# Changing a minibinder against a Cohnella 2'-5' RNA ligase family protein

An arginine projects from a strand of this target, a 2'-5' RNA ligase family protein from Cohnella, placing a positive charge in a site otherwise rich in aromatic rings and acidic loops. The starting design was a 63-residue minibinder that lay across this site.

Target sequence: MIHRCIMIFTHFTNQEMIEKIRKIYDPLYGYVDPHITLVFPFKSSIATCELEGHIRKSIRHIKQFKLTLQGITIEKGNYLFLNITKGTESLVELHKQLYTEILSDYYPDFLKTTNYKPHLTLGRTKDLNELDEAYKNCKSLVESFSERITEVTVEIIDENEKSEIEMTIELCK

Starting binder sequence: SKKRKEVEEKMKEFLKKQGFSDKAFNLFFKYNPDIDFSGYDAEELEQLFYDDYHFLIILAKKK

All structures and binding effects described here were predicted by computation, not measured.

The binder's third helix made most of the contacts, reaching from target F110 past Y79 and that arginine, R124, to the loop around target E159. Every change below was made in the binder, and each variant was compared with its parent, the best design up to that point.

## F29I + Y40W + F55L

Binder F29, in helix 2, had no persistent target contact. Binder Y40, in a loop, rested against target K76, and F55, in helix 3, against target P27.

The variant ranked higher and became the parent. I29 stayed clear of the target, W40 covered target K76 and G77, and L55 met target P27 and L28. Elsewhere, binder E43 gained a hydrogen bond to target T113, and binder Y53 reached target I157. The broader tryptophan ring may have covered its loop better, though no change was tested alone.

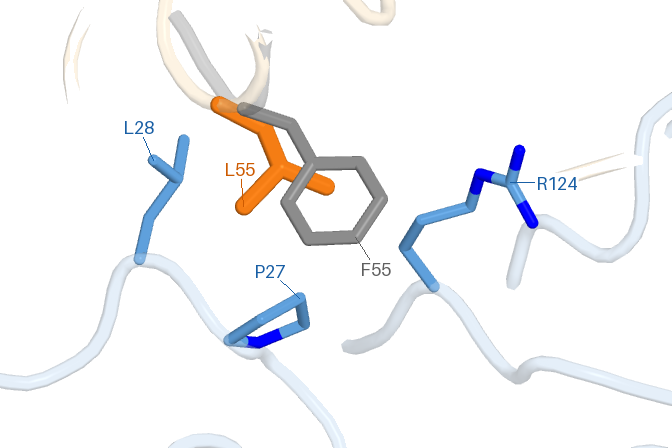
F55L beside target P27, L28 and R124, with the old side chain gray, the new one orange and target residues blue. Dashes in these pictures mark polar contacts in a single prediction; a bond that most other predictions lack is treated as absent in the text.

## D51E + K61R

Both positions lie in helix 3. Binder D51 leaned on target Y79 and hydrogen-bonded to it through the backbone, while binder K61 touched target E159.

Predicted affinity was higher, and both changes were carried forward. E51 kept the Y79 contacts and, being a carbon longer, also hydrogen-bonded to target H119. R61 bonded to target S163 and the backbone of D158 and E161, and lay along E159, E161 and K162. Arginine donates hydrogen bonds in several directions, which may suit this loop, but either change could have supplied the gain. Binder E43 lost its bond to target T113.

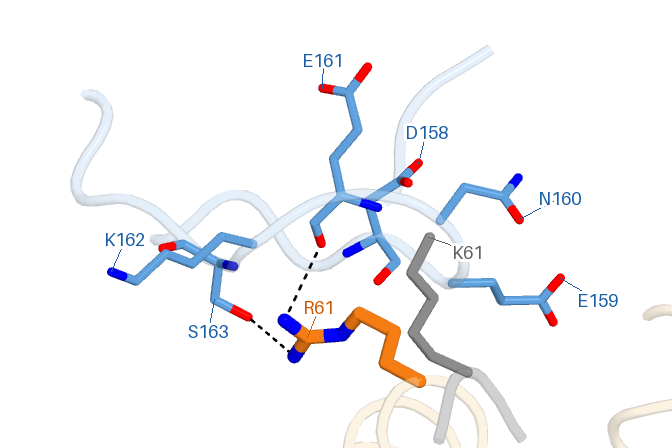
K61R beside the target segment from D158 to S163.

## Y50S

Binder Y50, in helix 3, nestled among target F40, P41, P108 and F110.

This change was predicted to weaken binding and was not kept. Serine still touched target F40 and F110 but lost the prolines. Aromatic rings fit well against proline and phenylalanine, so the small polar replacement probably left this hydrophobic patch underfilled.

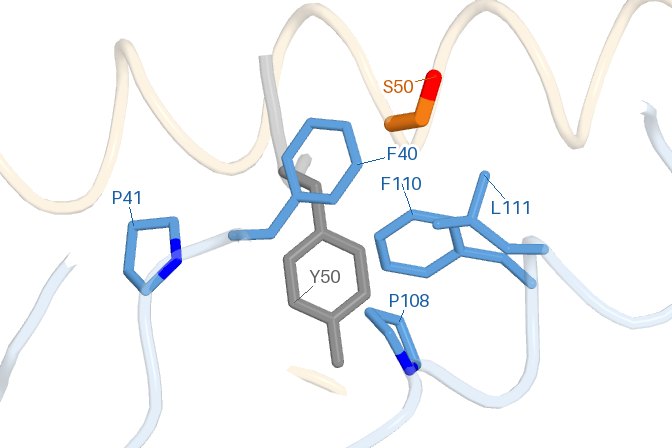
Y50S with target F40, P41, P108, F110 and L111.

## K23H + E46V + D52W

Binder K23, in helix 2, made no lasting contact. In helix 3, E46 lay against target P108, D109 and F110, hydrogen-bonding to the backbone of the latter two despite sharing D109's charge. Binder D52 hydrogen-bonded to target Y79 and formed a salt bridge with R124.

The variant ranked far lower, and the parent stood. No reliable binding arrangement emerged, so new contacts could not be read. Neither valine nor tryptophan can reproduce a carboxylate's interactions, making both plausible causes.

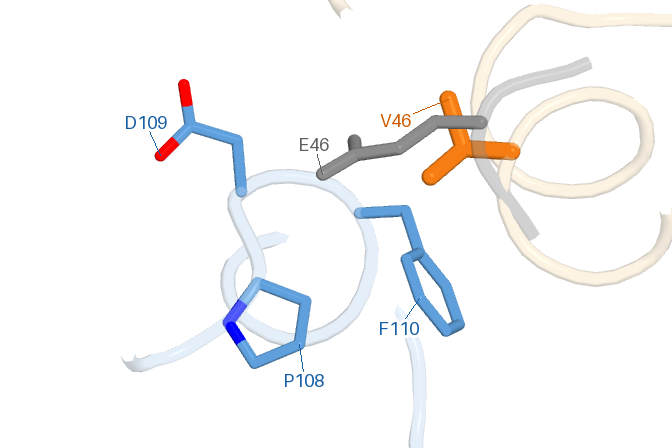
E46V near target P108, D109 and F110.

## L48T + L55F

In helix 3, binder L48 only grazed target G77 and Y79, and L55 sat against target P27.

Predicted affinity fell sharply, so the pair was dropped. T48 brushed target K76, G77 and Y79, F55 touched target P27 and L28, and binder E43 regained its bond to target T113. These contacts do not explain the loss. Threonine favors helices less than leucine does, which may have mattered, but the return to phenylalanine could also have contributed.

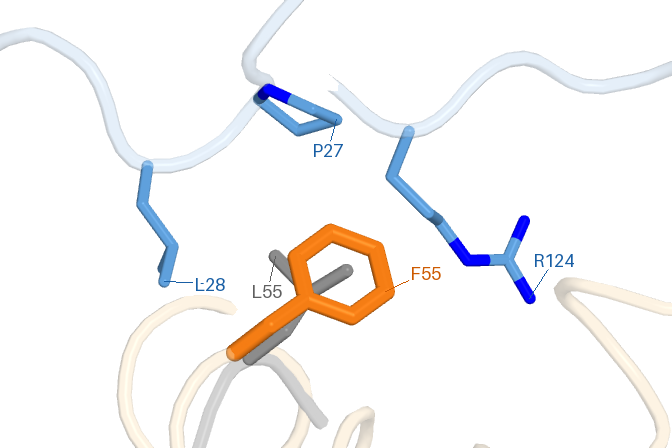
L55F beside target P27, L28 and R124.

## Y50R + E51I

Binder Y50 filled the patch formed by target F40, P41, P108 and F110. Its neighbor E51 engaged target Y79 and H119.

The pair was predicted to be severely damaging and was discarded. The binder could not be placed with confidence. Arginine would bring charge into a hydrophobic patch, and isoleucine has no side-chain group to bond with target H119, so either could have been responsible.

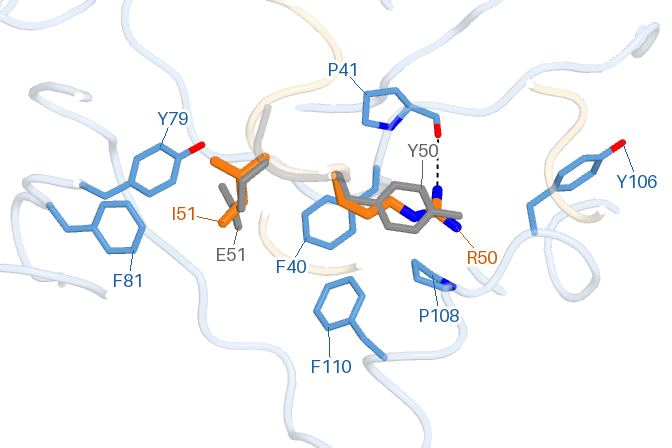
Y50R + E51I among target residues including F40, P41, Y79, P108 and F110.

## I35V + E46K

Binder I35, in a loop, touched target G77. Binder E46 held the target backbone at D109 and F110, close to D109's negative charge.

This variant ranked lower, leaving the parent in place. K46 formed a salt bridge with target D109 but gave up the glutamate's backbone bonds and packing, while the shorter V35 lost steady contact. An exposed salt bridge may have been too little to repay those losses.

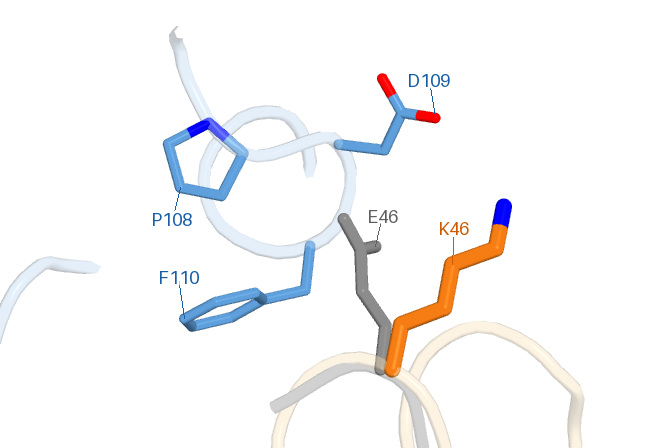
E46K near target P108, D109 and F110.

## N32W + Q47V

Binder N32, in a loop, hydrogen-bonded to target R124. Binder Q47, in helix 3, rested on target F110.

Binding was predicted to be much weaker, and neither change was retained. The modelled placement was too uncertain to interpret. Tryptophan lacks the amide oxygen with which asparagine can accept a bond from arginine, and valine is a poor helix former, so both were suspects.

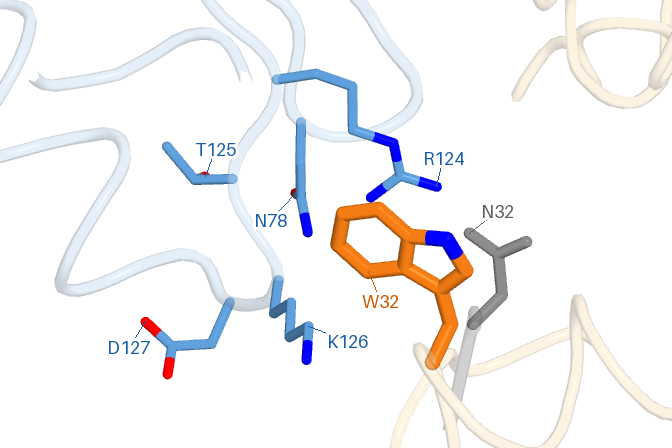
N32W, with the variant laid onto the earlier design's pose, near target N78, R124 and D127.

## Q47A + K62R

Binder Q47 lay against target F110, and K62, at the end of helix 3, lightly touched target Y31.

The changes were predicted to be tolerated, with no clear gain, so the parent stayed. A47 still met target F110, and R62 made the same faint contact as lysine. The glutamine's amide therefore seemed dispensable.

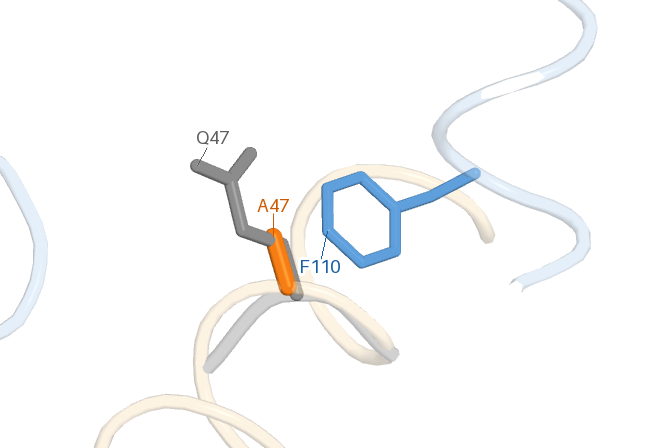
Q47A next to target F110.

## F14K

Binder F14, in helix 1, just skimmed target D109.

The change was predicted to be advantageous, and this variant became the parent. K14 settled against target D109. A flexible, positive side chain probably suited that acidic residue better than a phenyl ring did. Unlike E46K, this change approached D109 without sacrificing backbone hydrogen bonds.

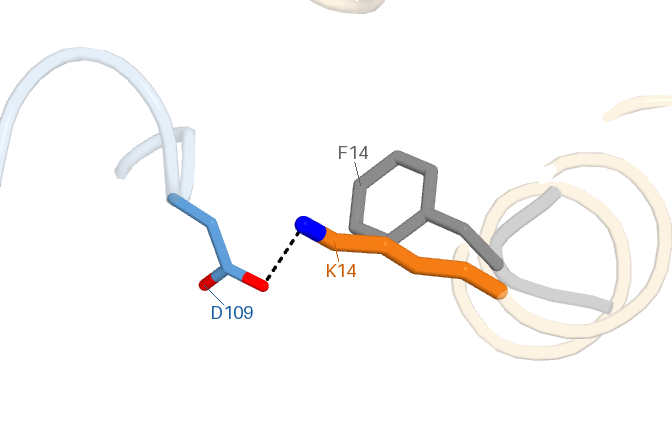
F14K next to target D109.

## I58V + A60L

Late in helix 3, binder I58 contacted target Y31, and A60 came marginally within reach of target E159.

The ranking was essentially unchanged, and the pair was not adopted. V58 kept target Y31, while L60 met target E161. Binder I57 shifted from target E159 to E161, and binder K62 moved against target Y31. However, binder H54 lost target I157, and binder R61 lost its bond to target D158. Gains and losses may have roughly cancelled.

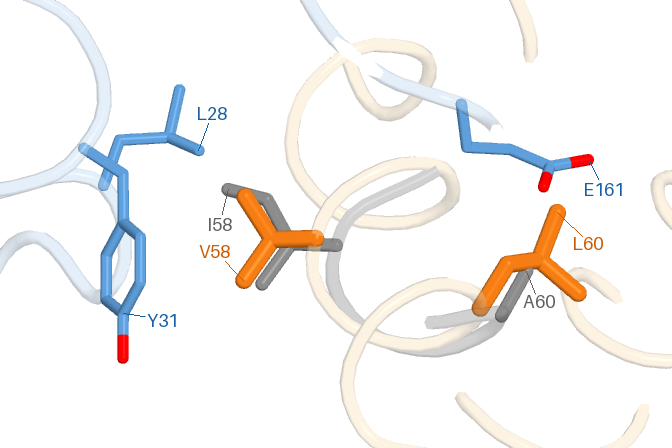
I58V + A60L with target L28, Y31 and E161.

## D34G + R61K

Binder D34, in a loop, had no stable contact in this parent. Binder R61 bonded to target S163 and the backbone of D158 and E161, and touched E159 and K162.

Predicted affinity stayed about level, and the parent was retained. G34 made no steady contact either. K61 kept the backbone bonds and lay against target E159 and E161, but lost S163 and K162. Lysine thus appeared adequate here, which cautions against crediting arginine for the earlier D51E + K61R gain.

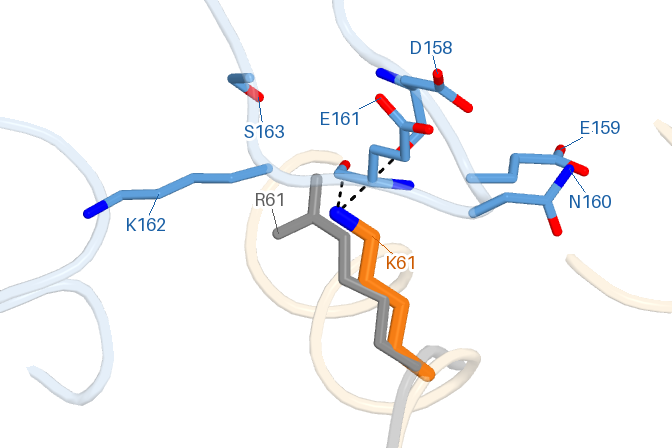
R61K beside the target segment from D158 to S163.

## K3R + Y31I

Binder K3, in helix 1, had no regular contact with the target. Binder Y31, in helix 2, leaned on target R124.

Together they were predicted to strengthen binding, giving a new parent. R3 remained out of contact, and I31 only brushed target R124. Binder I58 gained target L28, while binder H54 lost target I157. The contacts offer no clear explanation for the gain.

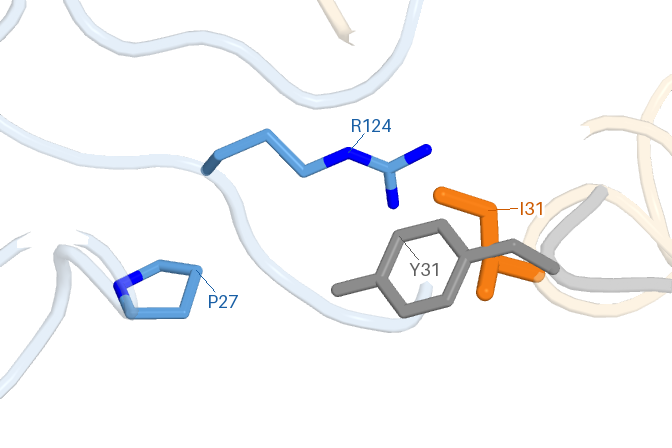
Y31I near target P27 and R124.

## K14R + N32W

Binder K14 lay against target D109 and, in this parent, formed a salt bridge with it. Binder N32 hydrogen-bonded to target R124.

The variant ranked far below the parent and was set aside. R14 hardly reached target D109, and W32 spread over target G77, N78 and R124 without the hydrogen bond. Binder H54 regained target I157, but the bonds from binder G19 to target H3 and from binder R61 to target S163 disappeared. Added bulk apparently could not replace polar pairing. Both variants containing N32W fared badly, although neither isolated it.

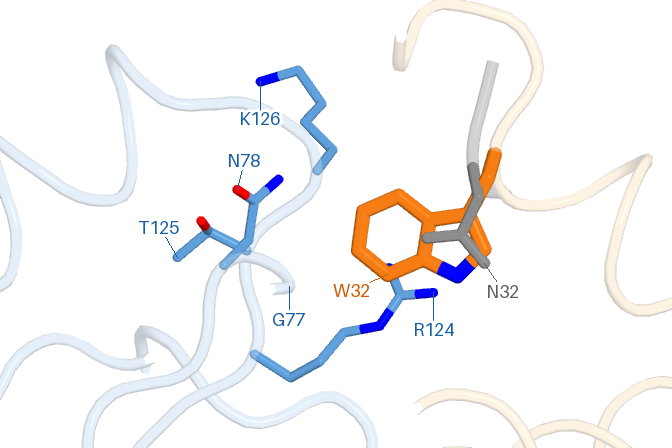
N32W with target G77, N78, R124, T125 and K126.

## D52F + Y53N

Binder D52 linked target Y79 and R124. Binder Y53, next along helix 3, hydrogen-bonded to target H3 and lay against H3, P41 and I157.

Predicted affinity was far lower, so the parent remained. No trustworthy complex was obtained. Phenylalanine cannot form the salt bridge, and asparagine lacks tyrosine's reach and ring surface, so both changes probably removed useful interactions.

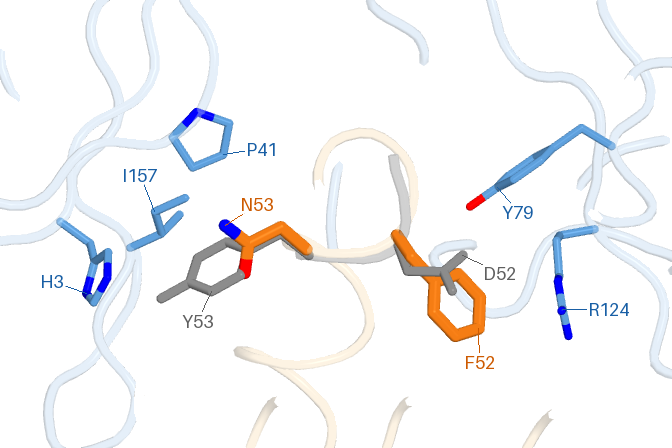
D52F + Y53N with target H3, P41, Y79, R124 and I157.

## F20Y + D52R

Binder F20, in a loop, rested against target H3 and P41. Binder D52 held its bonds to target Y79 and its salt bridge with R124.

These changes were predicted to weaken binding greatly and were not kept. The binder's position was again uncertain. R52 would face target R124 with a like charge, probably a greater disturbance than the hydroxyl added at position 20. Every replacement of binder D52 accompanied a large predicted loss, though always alongside other changes.

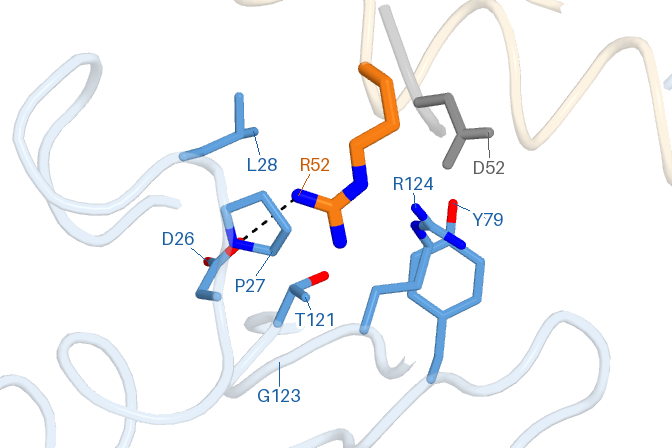
D52R among target residues including P27, L28, Y79 and R124.

## The final design and what the target favors

The best design came from the K3R + Y31I variant and carried K3R + F14K + F29I + Y31I + Y40W + D51E + F55L + K61R. It ranked far higher than the start, with a confidently predicted interface.

Final binder sequence: SKRRKEVEEKMKEKLKKQGFSDKAFNLFIKINPDIDFSGWDAEELEQLFYEDYHLLIILARKK

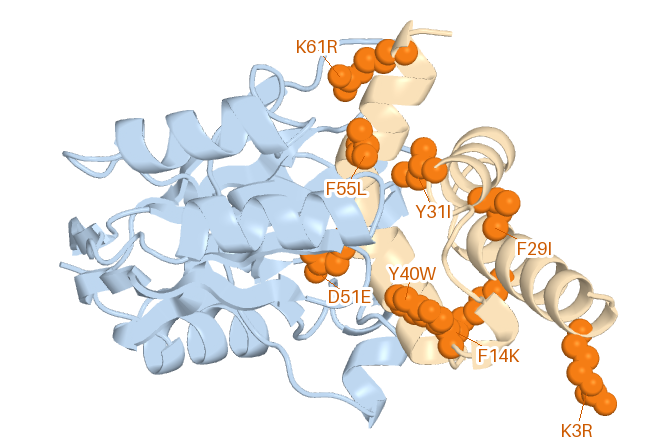
The whole final complex, with the target pale blue, the binder pale orange and side chains that differ from the start shown as orange spheres.

The predictions favor a binder anchored by helix 3. The most direct evidence supports a large aromatic ring at binder position 50, among the target's phenylalanines and prolines, and lysine at binder position 14, facing target D109.

Combined changes point to a polar core: binder D52 for target Y79 and R124, binder N32 also for R124, binder E51 reaching target H119, and binder E46 holding the backbone around target F110. Around these, the best design placed binder Y53 against target H3 and P41, binder W40 over target K76 and G77, and binder leucines 48 and 55 near target Y79 and P27. Either lysine or arginine at binder position 61 suited the target's acidic loop, and alanine at 47 and valine at 58 appeared tolerated.

The predictions argue against shrinking or charging binder position 50, putting aromatic or positive side chains at 52, placing tryptophan at 32, and trading the backbone hydrogen bonds of position 46 for an exposed salt bridge.